The target is a DUF5655 domain-containing protein from Sphingobacteriaceae.

Target sequence: MSWVCPKCERELPKPGQRHYCARVSLDSLFAGRPPELILVFDKILAEVADWDDVLIGTTPNCIVFTRRLTFLVIRPMKKELDIKFYSTVAHPEKPVIKSTAWGKKFENHIRISTLDDIRPGLFAYIRESYGML

Starting minibinder: SEERVRIVRRFIRAQGFEEPLKDIFKNPRKRAAVYVFAENVLREAQRRGLSEEQAREALKKFLEEVIRVGPSGLTLERAHRIAKRVLREIRRLQ

Backbone model:
């Protein structure tokens, strides 16, 4: 079962799991950023939040999605959302802008800014990451 | 979907939840999260073939708990946890 930190209320896979222990609001993460980034985040949230065993938390810069391990990290930036996900193979192809080996897996980034940037391929990448458990 | 948004909005009005949700909905981020998760509850109920009455009862449970938590207590994480509890209940009905 998951554990809810009694101090910051972040939900984590294991009791006492190390984490950034502070309450961070979505308002602070999106403050001063283009309003469409919020809509893009909402669409990703709507798709991913229902997947089995998903936990959602925030850090000072990111929204973090975990299924036993982190599988998706969304970082609001000045003009874009940075979407980080993992894989067992490199993804050198667009729209992935960075695919870096990290241990036995690859850390991948896609940056998007509008609702039109949300393509079915994005959720396929996220689903791949989610399934790596 | 636009249809699920309309169903949620109509349900909120019909249950008299507009006033209890007013202060929560002053914050656009909290309003968006509540709608995202309310729509997800409806979507799961529909996907599992629950009756309209069962779907409305699930939505009611979600919104009642959101109202109980209130504007100062409601966060993305808390709204998601409420939704997950309701989704687990839906799954057990089948």
């Amino acid at each position: 079962m998951s554990w809810v930190c009694p101090k910051c209320e972040r939900e984590l896979p294991k009791p006492g799991q190390r984490h950034y222990c502070a309450r961070v609001s979505l308002d602070s993460l999106f403050a001063g950023r283009p309003p469409e980034l919020i809509l893009v985040f909402d669409k990703i949230l709507a798709e991913v939040a229902d997947w089995d065993d998903v936990l959602i938390g925030t850090t000072p810069n990111c929204i973090v999605f975990t299924r036993r391990l982190t599988f998706l990290v969304i970082r609001p930036m000045k003009k874009e959302l940075d979407i980080k996900f993992y894989s067992t193979v490199a993804h050198p192809e667009k729209p992935v802008i960075k695919s870096t080996a990290w241990g036995k897996k690859f850390e991948n980034h896609i940056r998007i800014s509008t609702l039109d940037d949300i393509r079915p391929g994005l959720f396929a990448y996220i689903r791949e990451s989610y399934g790596m458990l | 979907s636009e249809e699920r948004v309309r169903i949620v909005r109509r349900f909120i009005r019909a249950q008299g939840f507009e006033e209890p949700l007013k202060d929560i909905f002053k914050n656009p981020r909290k309003r968006a999260a509540v709608y995202v998760f309310a729509e997800n509850v409806l979507r799961e109920a529909q996907r599992r073939g629950l009756s309209e009455e069962q779907a409305r009862e699930a939505l009611k449970k979600f919104l009642e708990e959101v109202i109980r938590v209130g504007p100062s207590g409601l966060t993305l994480e808390r709204a998601h946890r409420i939704a997950k509890r309701v989704l687990r209940e839906i799954r057990r009905l089948q």

Every structure and every effect on binding here is a computed prediction, not a measurement.

## Mutant 1: L87->K

Is L87->K predicted to strengthen or weaken binding? It is predicted to strengthen it, making this the best design so far.

Leucine, on the binder's fifth helix, only grazes the target's D50, while lysine forms a salt bridge with it. Binder R43, R47 and R91 also gain bridges to target E47, D50 and D52, respectively, although binder N40 loses a hydrogen bond. Positive charge appears to suit this acidic stretch.

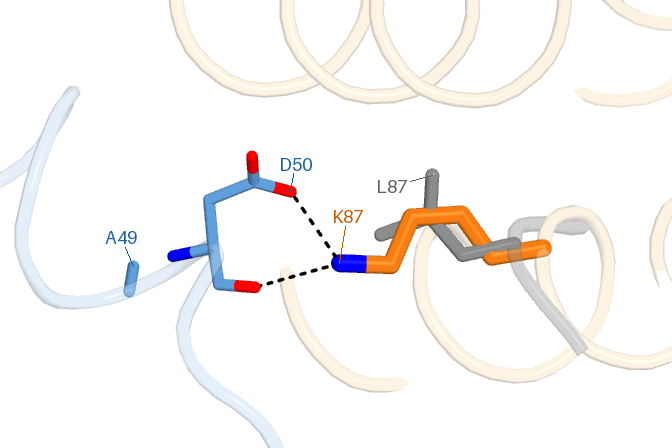
L87->K beside target A49 and D50, with the old side chain gray, the new one orange and target residues blue. Throughout, dashed lines are the polar contacts of just the one model drawn; the text counts only contacts that most of the models share.

## Mutant 2: R43->N and R91->H

Is the mutant with R43->N and R91->H a poorer binder than the best design so far? Yes, it is predicted to be much poorer.

On helix 3, asparagine loses arginine's salt bridges to target E47 and D50. On helix 5, histidine loses the bridge to target D52. Binder H80 and K84 also shed hydrogen bonds to the target's backbone. Lost charge pairing is a plausible cause, and both arginines stay.

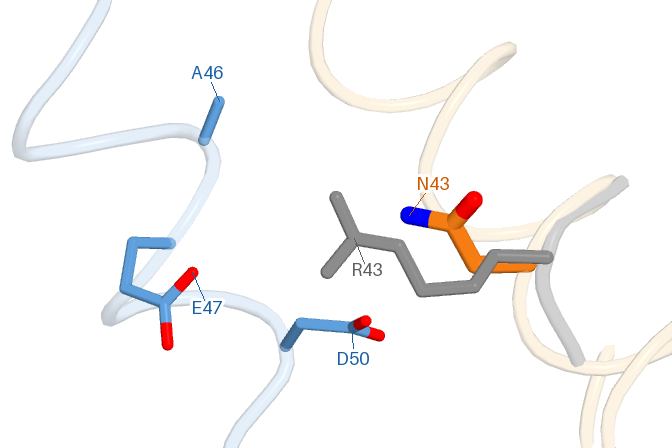
R43->N near target A46, E47 and D50.

## Mutant 3: R78->L and R81->K

True or false: R78->L with R81->K would favor binding? False; predicted binding falls sharply.

Both helix 5 arginines form salt bridges with target E9, and R81 also hydrogen-bonds to its backbone and rests against target V4 and E11. The mutant cannot be placed reliably on the target, so its contacts are unknown, but leucine has no charge and lysine offers fewer hydrogen bonds.

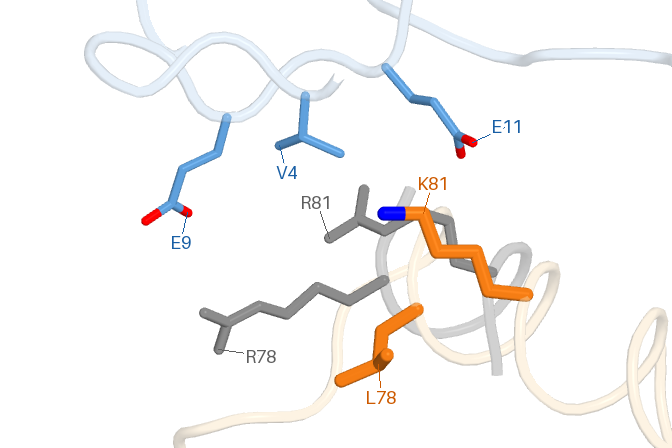
R78->L and R81->K with target V4, E9 and E11.

## Mutant 4: E77->P and R78->K

Do E77->P and R78->K strengthen or weaken predicted binding? Neither; it stays about the same, and the pair is not kept.

Lysine preserves the salt bridge to target E9, though binder R81 loses its own. Proline trades glutamate's hydrogen bonds to target T58 for contact with target I56, suggesting those bonds are replaceable.

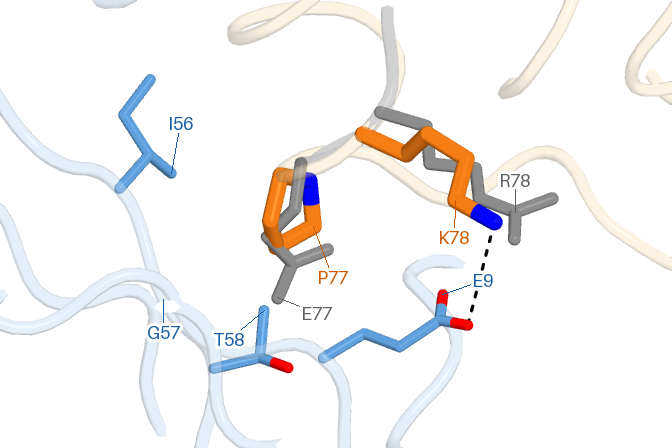
E77->P and R78->K with target E9, I56, G57 and T58.

## Mutant 5: L76->W and K84->L

Do L76->W and K84->L make a poorer binder? Yes, a far poorer one in the prediction.

On helix 5, L76 nestles among target L26, L45 and I56, while K84 pairs with target E11 and hydrogen-bonds to the backbone of target V54. No dependable arrangement emerges for the mutant. Tryptophan may be too bulky, the missing charge may matter, or both.

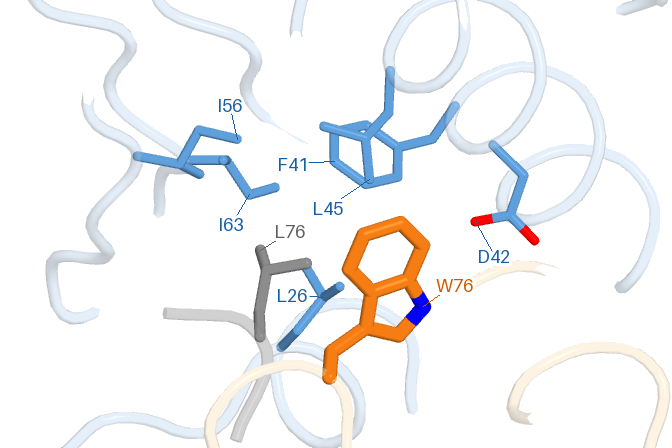
L76->W among target L26, L45, I56 and I63.

## Mutant 6: R29->D and L76->F

True or false: R29->D with L76->F would improve binding? False; the pair is predicted to disfavor it strongly.

Binder R29, on helix 3, lies against target L26 and I38 and forms a salt bridge with target D27. Aspartate could repel that partner, and phenylalanine could crowd the space leucine fills. Both ideas are tentative because the mutant's position on the target is uncertain.

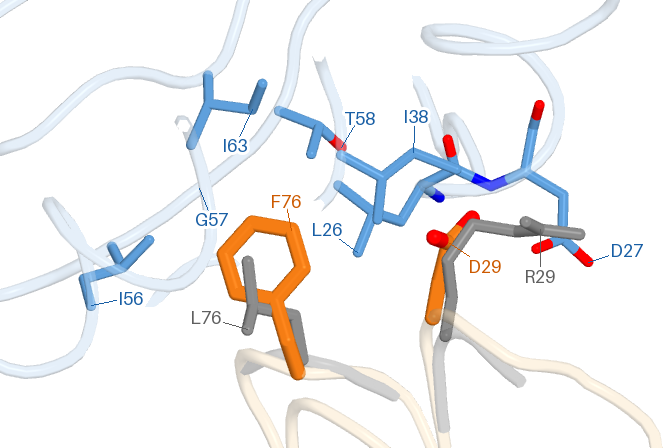
R29->D and L76->F with target L26, D27, I38 and I56.

## Mutant 7: N27->K and V36->K

Are N27->K and V36->K expected to strengthen or weaken binding? They are expected to weaken it greatly.

The binder's loop residue N27 hydrogen-bonds to target D27, and V36, on helix 3, sits against target L45 and A46. The modelled mutant complex is too uncertain to read, but burying a lysine against those nonpolar residues would probably be costly.

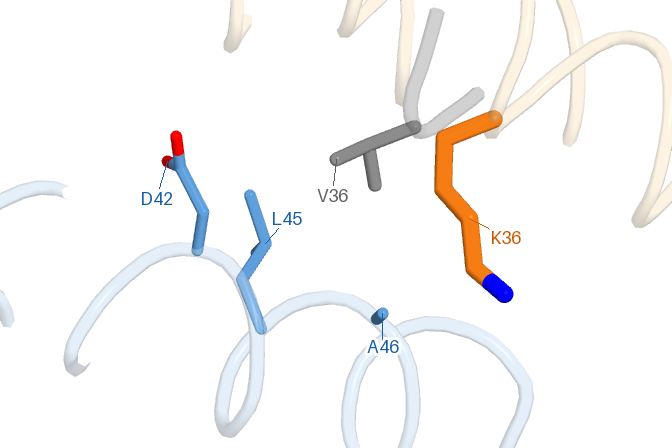
V36->K near target D42, L45 and A46.

## Mutant 8: E77->N and R81->Y

Is the mutant carrying E77->N and R81->Y a poorer binder? Yes, predicted binding is much weaker.

Asparagine exchanges the hydrogen bonds to target T58 for bonds to the backbone of target E9 and I56. Tyrosine still covers target V4 and E11 but loses arginine's salt bridge and hydrogen bond to E9. Covering that surface may not be enough, though either substitution could be responsible.

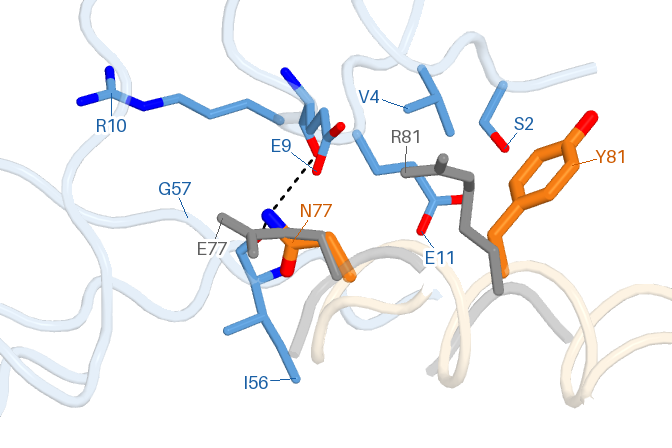
E77->N and R81->Y with target V4, E9, E11 and I56.

## Mutant 9: V5->R and R29->I

True or false: V5->R with R29->I would favor binding? True, according to the prediction, and both join K87 in the best design so far.

On helix 1, valine makes no lasting contact, whereas arginine reaches target D42 for a salt bridge. Isoleucine at 29 gives up the bridge to target D27 but keeps target L26 and I38 and adds F30 and F41. A branched hydrocarbon seems well matched to that hydrophobic patch, although the gain belongs to the pair.

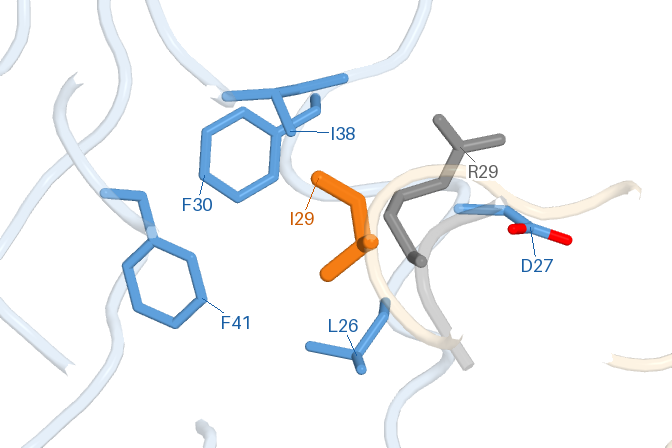
R29->I with target L26, D27, F30, I38 and F41.

## Mutant 10: N27->K and A33->V

Do N27->K and A33->V strengthen or weaken binding? They are predicted to strengthen it, and both are carried forward.

Alanine, on helix 3, hardly reaches target L45; the larger valine settles against target L26. Lysine lies along target D27 in place of asparagine's hydrogen bond, and binder K30 gains a salt bridge there. Binder L76 adds contact with target T58 and I63. Since N27->K also appears in mutant 7, V36->K looks the likelier cause of that drop.

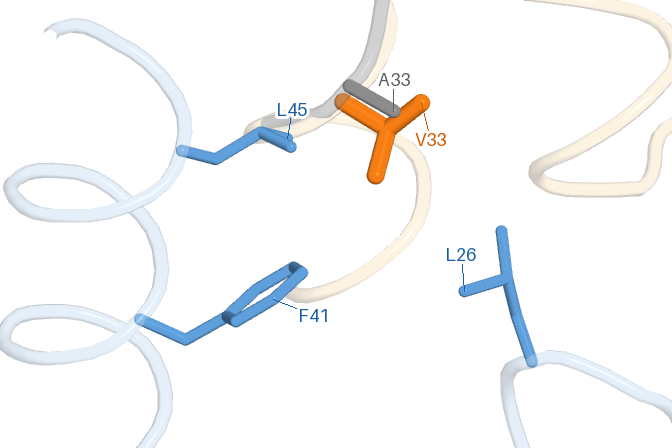
A33->V near target L26, F41 and L45.

## Mutant 11: I29->F and E77->S

Do I29->F and E77->S give a poorer binder than the best design so far? Yes, predicted binding is weaker.

Phenylalanine touches the same hydrophobic residues as isoleucine, but binder A32 and V33 lose contact with target D42 and L26, respectively, perhaps displaced by the ring. Serine leaves target G57 and T58 to hydrogen-bond with the backbone of target E9 and E11.

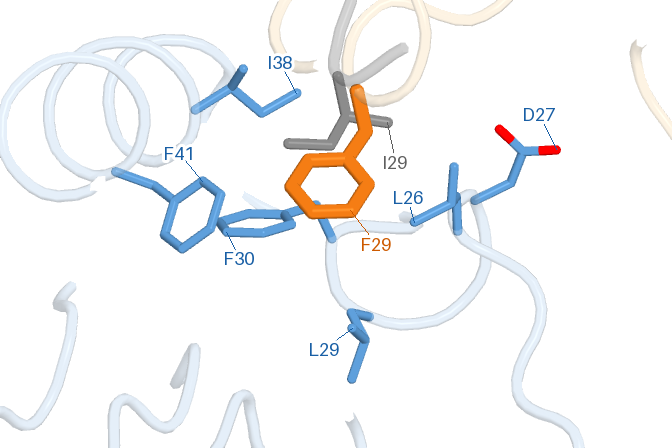
I29->F among target L26, F30, I38 and F41.

## Mutant 12: K30->L and E77->S

True or false: K30->L with E77->S would help binding? False; predicted binding is essentially unaffected, and neither is kept.

Leucine, on helix 3, loses lysine's salt bridge to target D27 and only brushes target L26. Serine again bonds to the backbone of target E9 and E11. Its tolerance here points toward phenylalanine as the trouble in mutant 11.

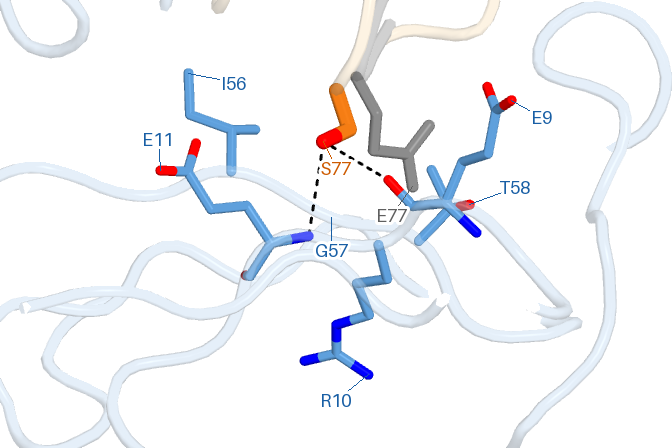
E77->S with target E9, E11, G57 and T58.

## Mutant 13: I29->M and V36->E

Are I29->M and V36->E predicted to tighten or loosen binding? To loosen it, by a wide margin.

Methionine retains isoleucine's hydrophobic partners and adds contact with target D27. Glutamate still meets target L45 and A46 but brings a negative charge close to target D42. Repulsion and charge burial are likely explanations, though methionine may contribute.

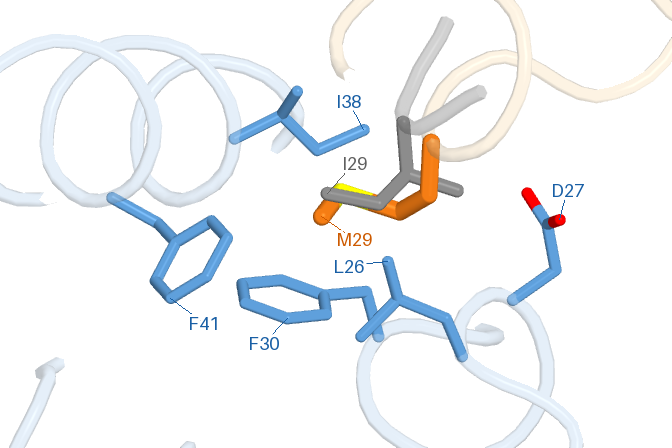
I29->M with target L26, D27, F30, I38 and F41.

## Mutant 14: R43->Y and H80->M

Is the mutant with R43->Y and H80->M a poorer binder? No, it is predicted to be equivalent, so the best design so far stands.

By now binder R43 only skims target D50, which may explain why it is replaceable here; tyrosine leans against that aspartate. On helix 5, methionine keeps histidine's contact with target I56 and adds target L55, with no evident benefit.

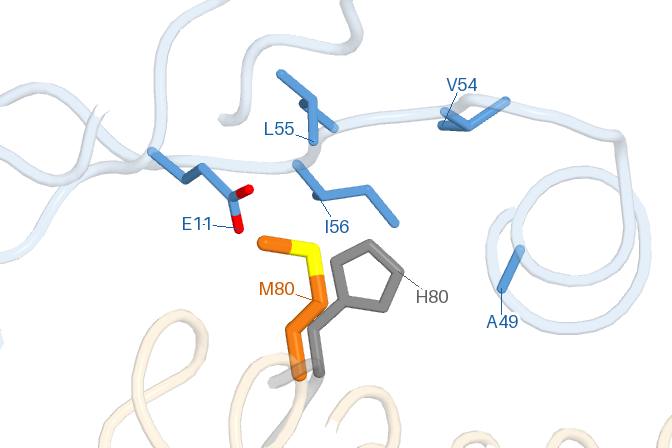
H80->M near target V54, L55 and I56.

## Mutant 15: N40->L

True or false: N40->L would favor binding? False; computed binding is about the same, and asparagine stays.

This helix 3 position lies against target D50 with either side chain, and leucine also reaches target A49. The contacts do not explain why the extra packing brings no gain.

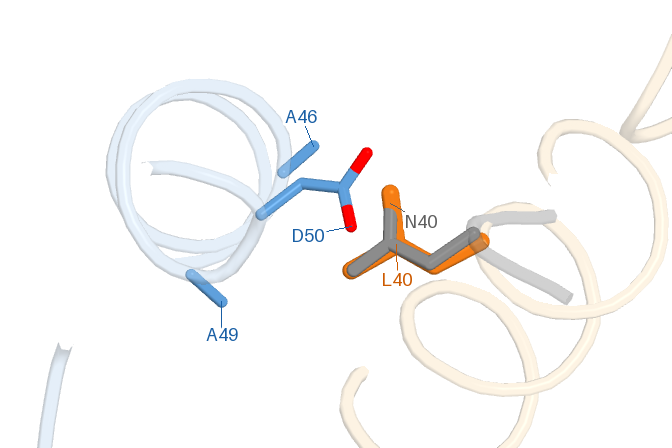
N40->L beside target A46, A49 and D50.

## Mutant 16: K27->S and E77->P

Do K27->S and E77->P strengthen or weaken binding? Neither; the prediction is about level, and they are not adopted.

Serine hydrogen-bonds to target D27, where lysine simply rests against it. Proline gives up the bonds to target T58 and touches target R10, another sign that those bonds are dispensable.

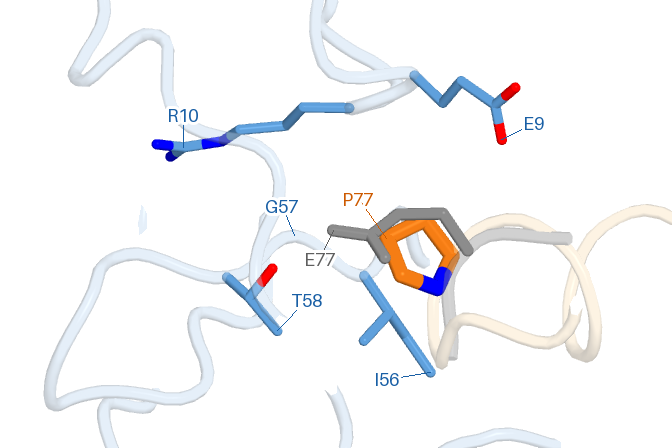
E77->P with target R10, G57 and T58.

## Mutant 17: I29->T and L74->K

Do I29->T and L74->K make a poorer binder? No, an equivalent one in the prediction, leaving the best design so far unchanged.

Threonine loses target F41 but hydrogen-bonds to target D27. In a binder loop, L74 scarcely meets target L26, whereas lysine hydrogen-bonds to target T58 and the backbone of target C8 and V24. These polar gains may offset lost packing, including some by binder V33 and L76.

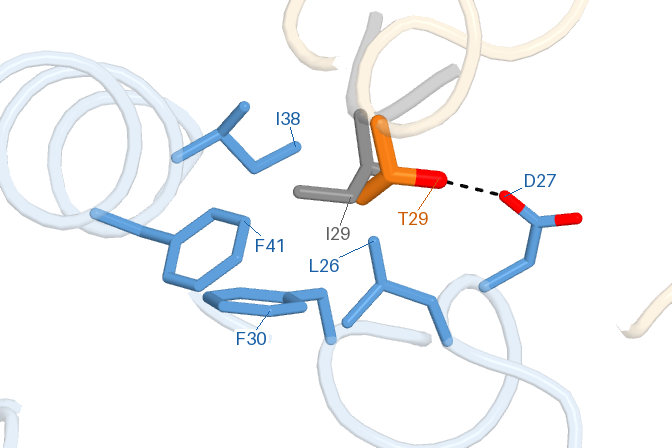
I29->T with target L26, D27, F30, I38 and F41.

## Mutant 18: K27->R and V36->A

True or false: K27->R with V36->A would improve binding? False; modelled binding holds steady, and neither is carried forward.

Arginine adds a salt bridge to target D27, while alanine retains valine's contacts with target L45 and A46. Alongside mutants 7 and 13, this suggests that position 36 tolerates shrinking better than gaining a charge.

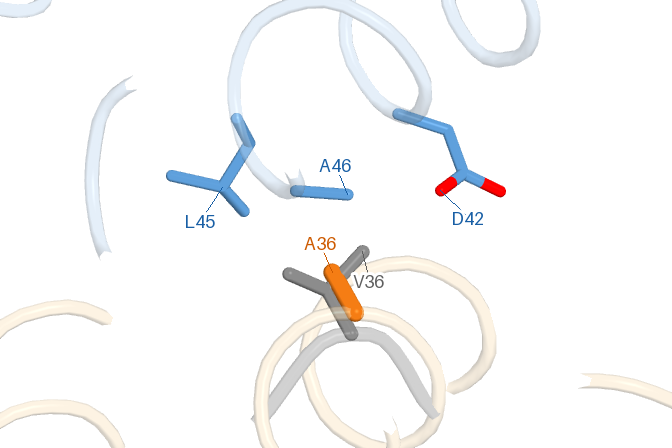
V36->A near target D42, L45 and A46.

## Mutant 19: I29->K and E77->N

Are I29->K and E77->N predicted to strengthen or weaken binding? They are predicted to weaken it severely.

Lysine contacts target L26 and D27 but abandons F30, I38 and F41, plausibly because its charge suits that patch poorly. Asparagine loses the hydrogen bonds to target T58 and makes only glancing contacts. Binder R5 and K30 also lose their salt bridges, and the mutant is set aside.

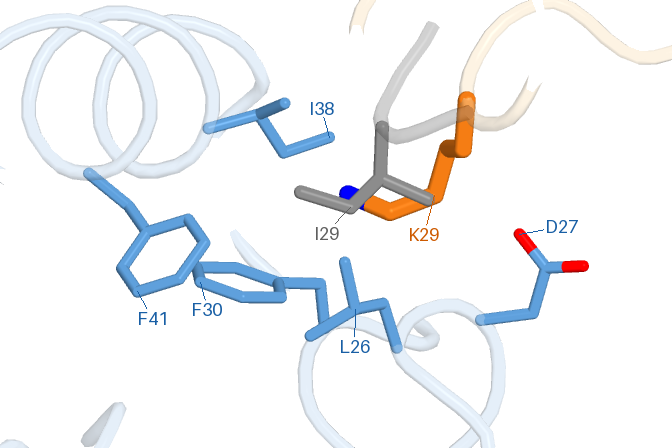
I29->K with target L26, D27, F30, I38 and F41.

## What this target wants

The best design overall is mutant 10, which carries V5->R, N27->K, R29->I, A33->V and L87->K. It is predicted to bind far better than the start, with a confidently modelled interface.

Final sequence: SEERRRIVRRFIRAQGFEEPLKDIFKKPIKRAVVYVFAENVLREAQRRGLSEEQAREALKKFLEEVIRVGPSGLTLERAHRIAKRVKREIRRLQ

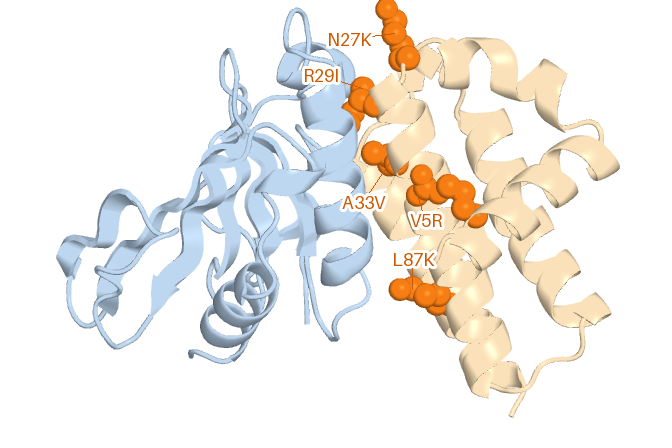
The final complex, with the target pale blue, the binder pale orange and side chains that differ from the start as orange spheres.

The predictions favor a core of moderately sized nonpolar side chains on binder helices 3 and 5. Binder I29 meets target L26, F30, I38 and F41; binder V33 and V36 cover target L26, L45 and A46; and binder L76 sits among target L26, I56, T58 and I63. The binder's aromatic F37, never varied, adds contact with target L45, A49 and I56.

Around that core, they favor positive charges facing the target's acids: binder R5 with target D42, binder R47 and K87 with target D50, binder R78 and R81 with target E9, and binder K84 with target E11. Of these, only K87 has its benefit isolated. Binder positions 27, 30, 40, 74 and 80 accept some change, and 77 tolerates proline or serine.

The predictions argue against charge at 29 or 36, aromatic bulk at 29 or 76, asparagine at 77, and stripping positive charges from helix 5. Each of those warnings comes from paired substitutions, so the blame on any single residue remains an inference.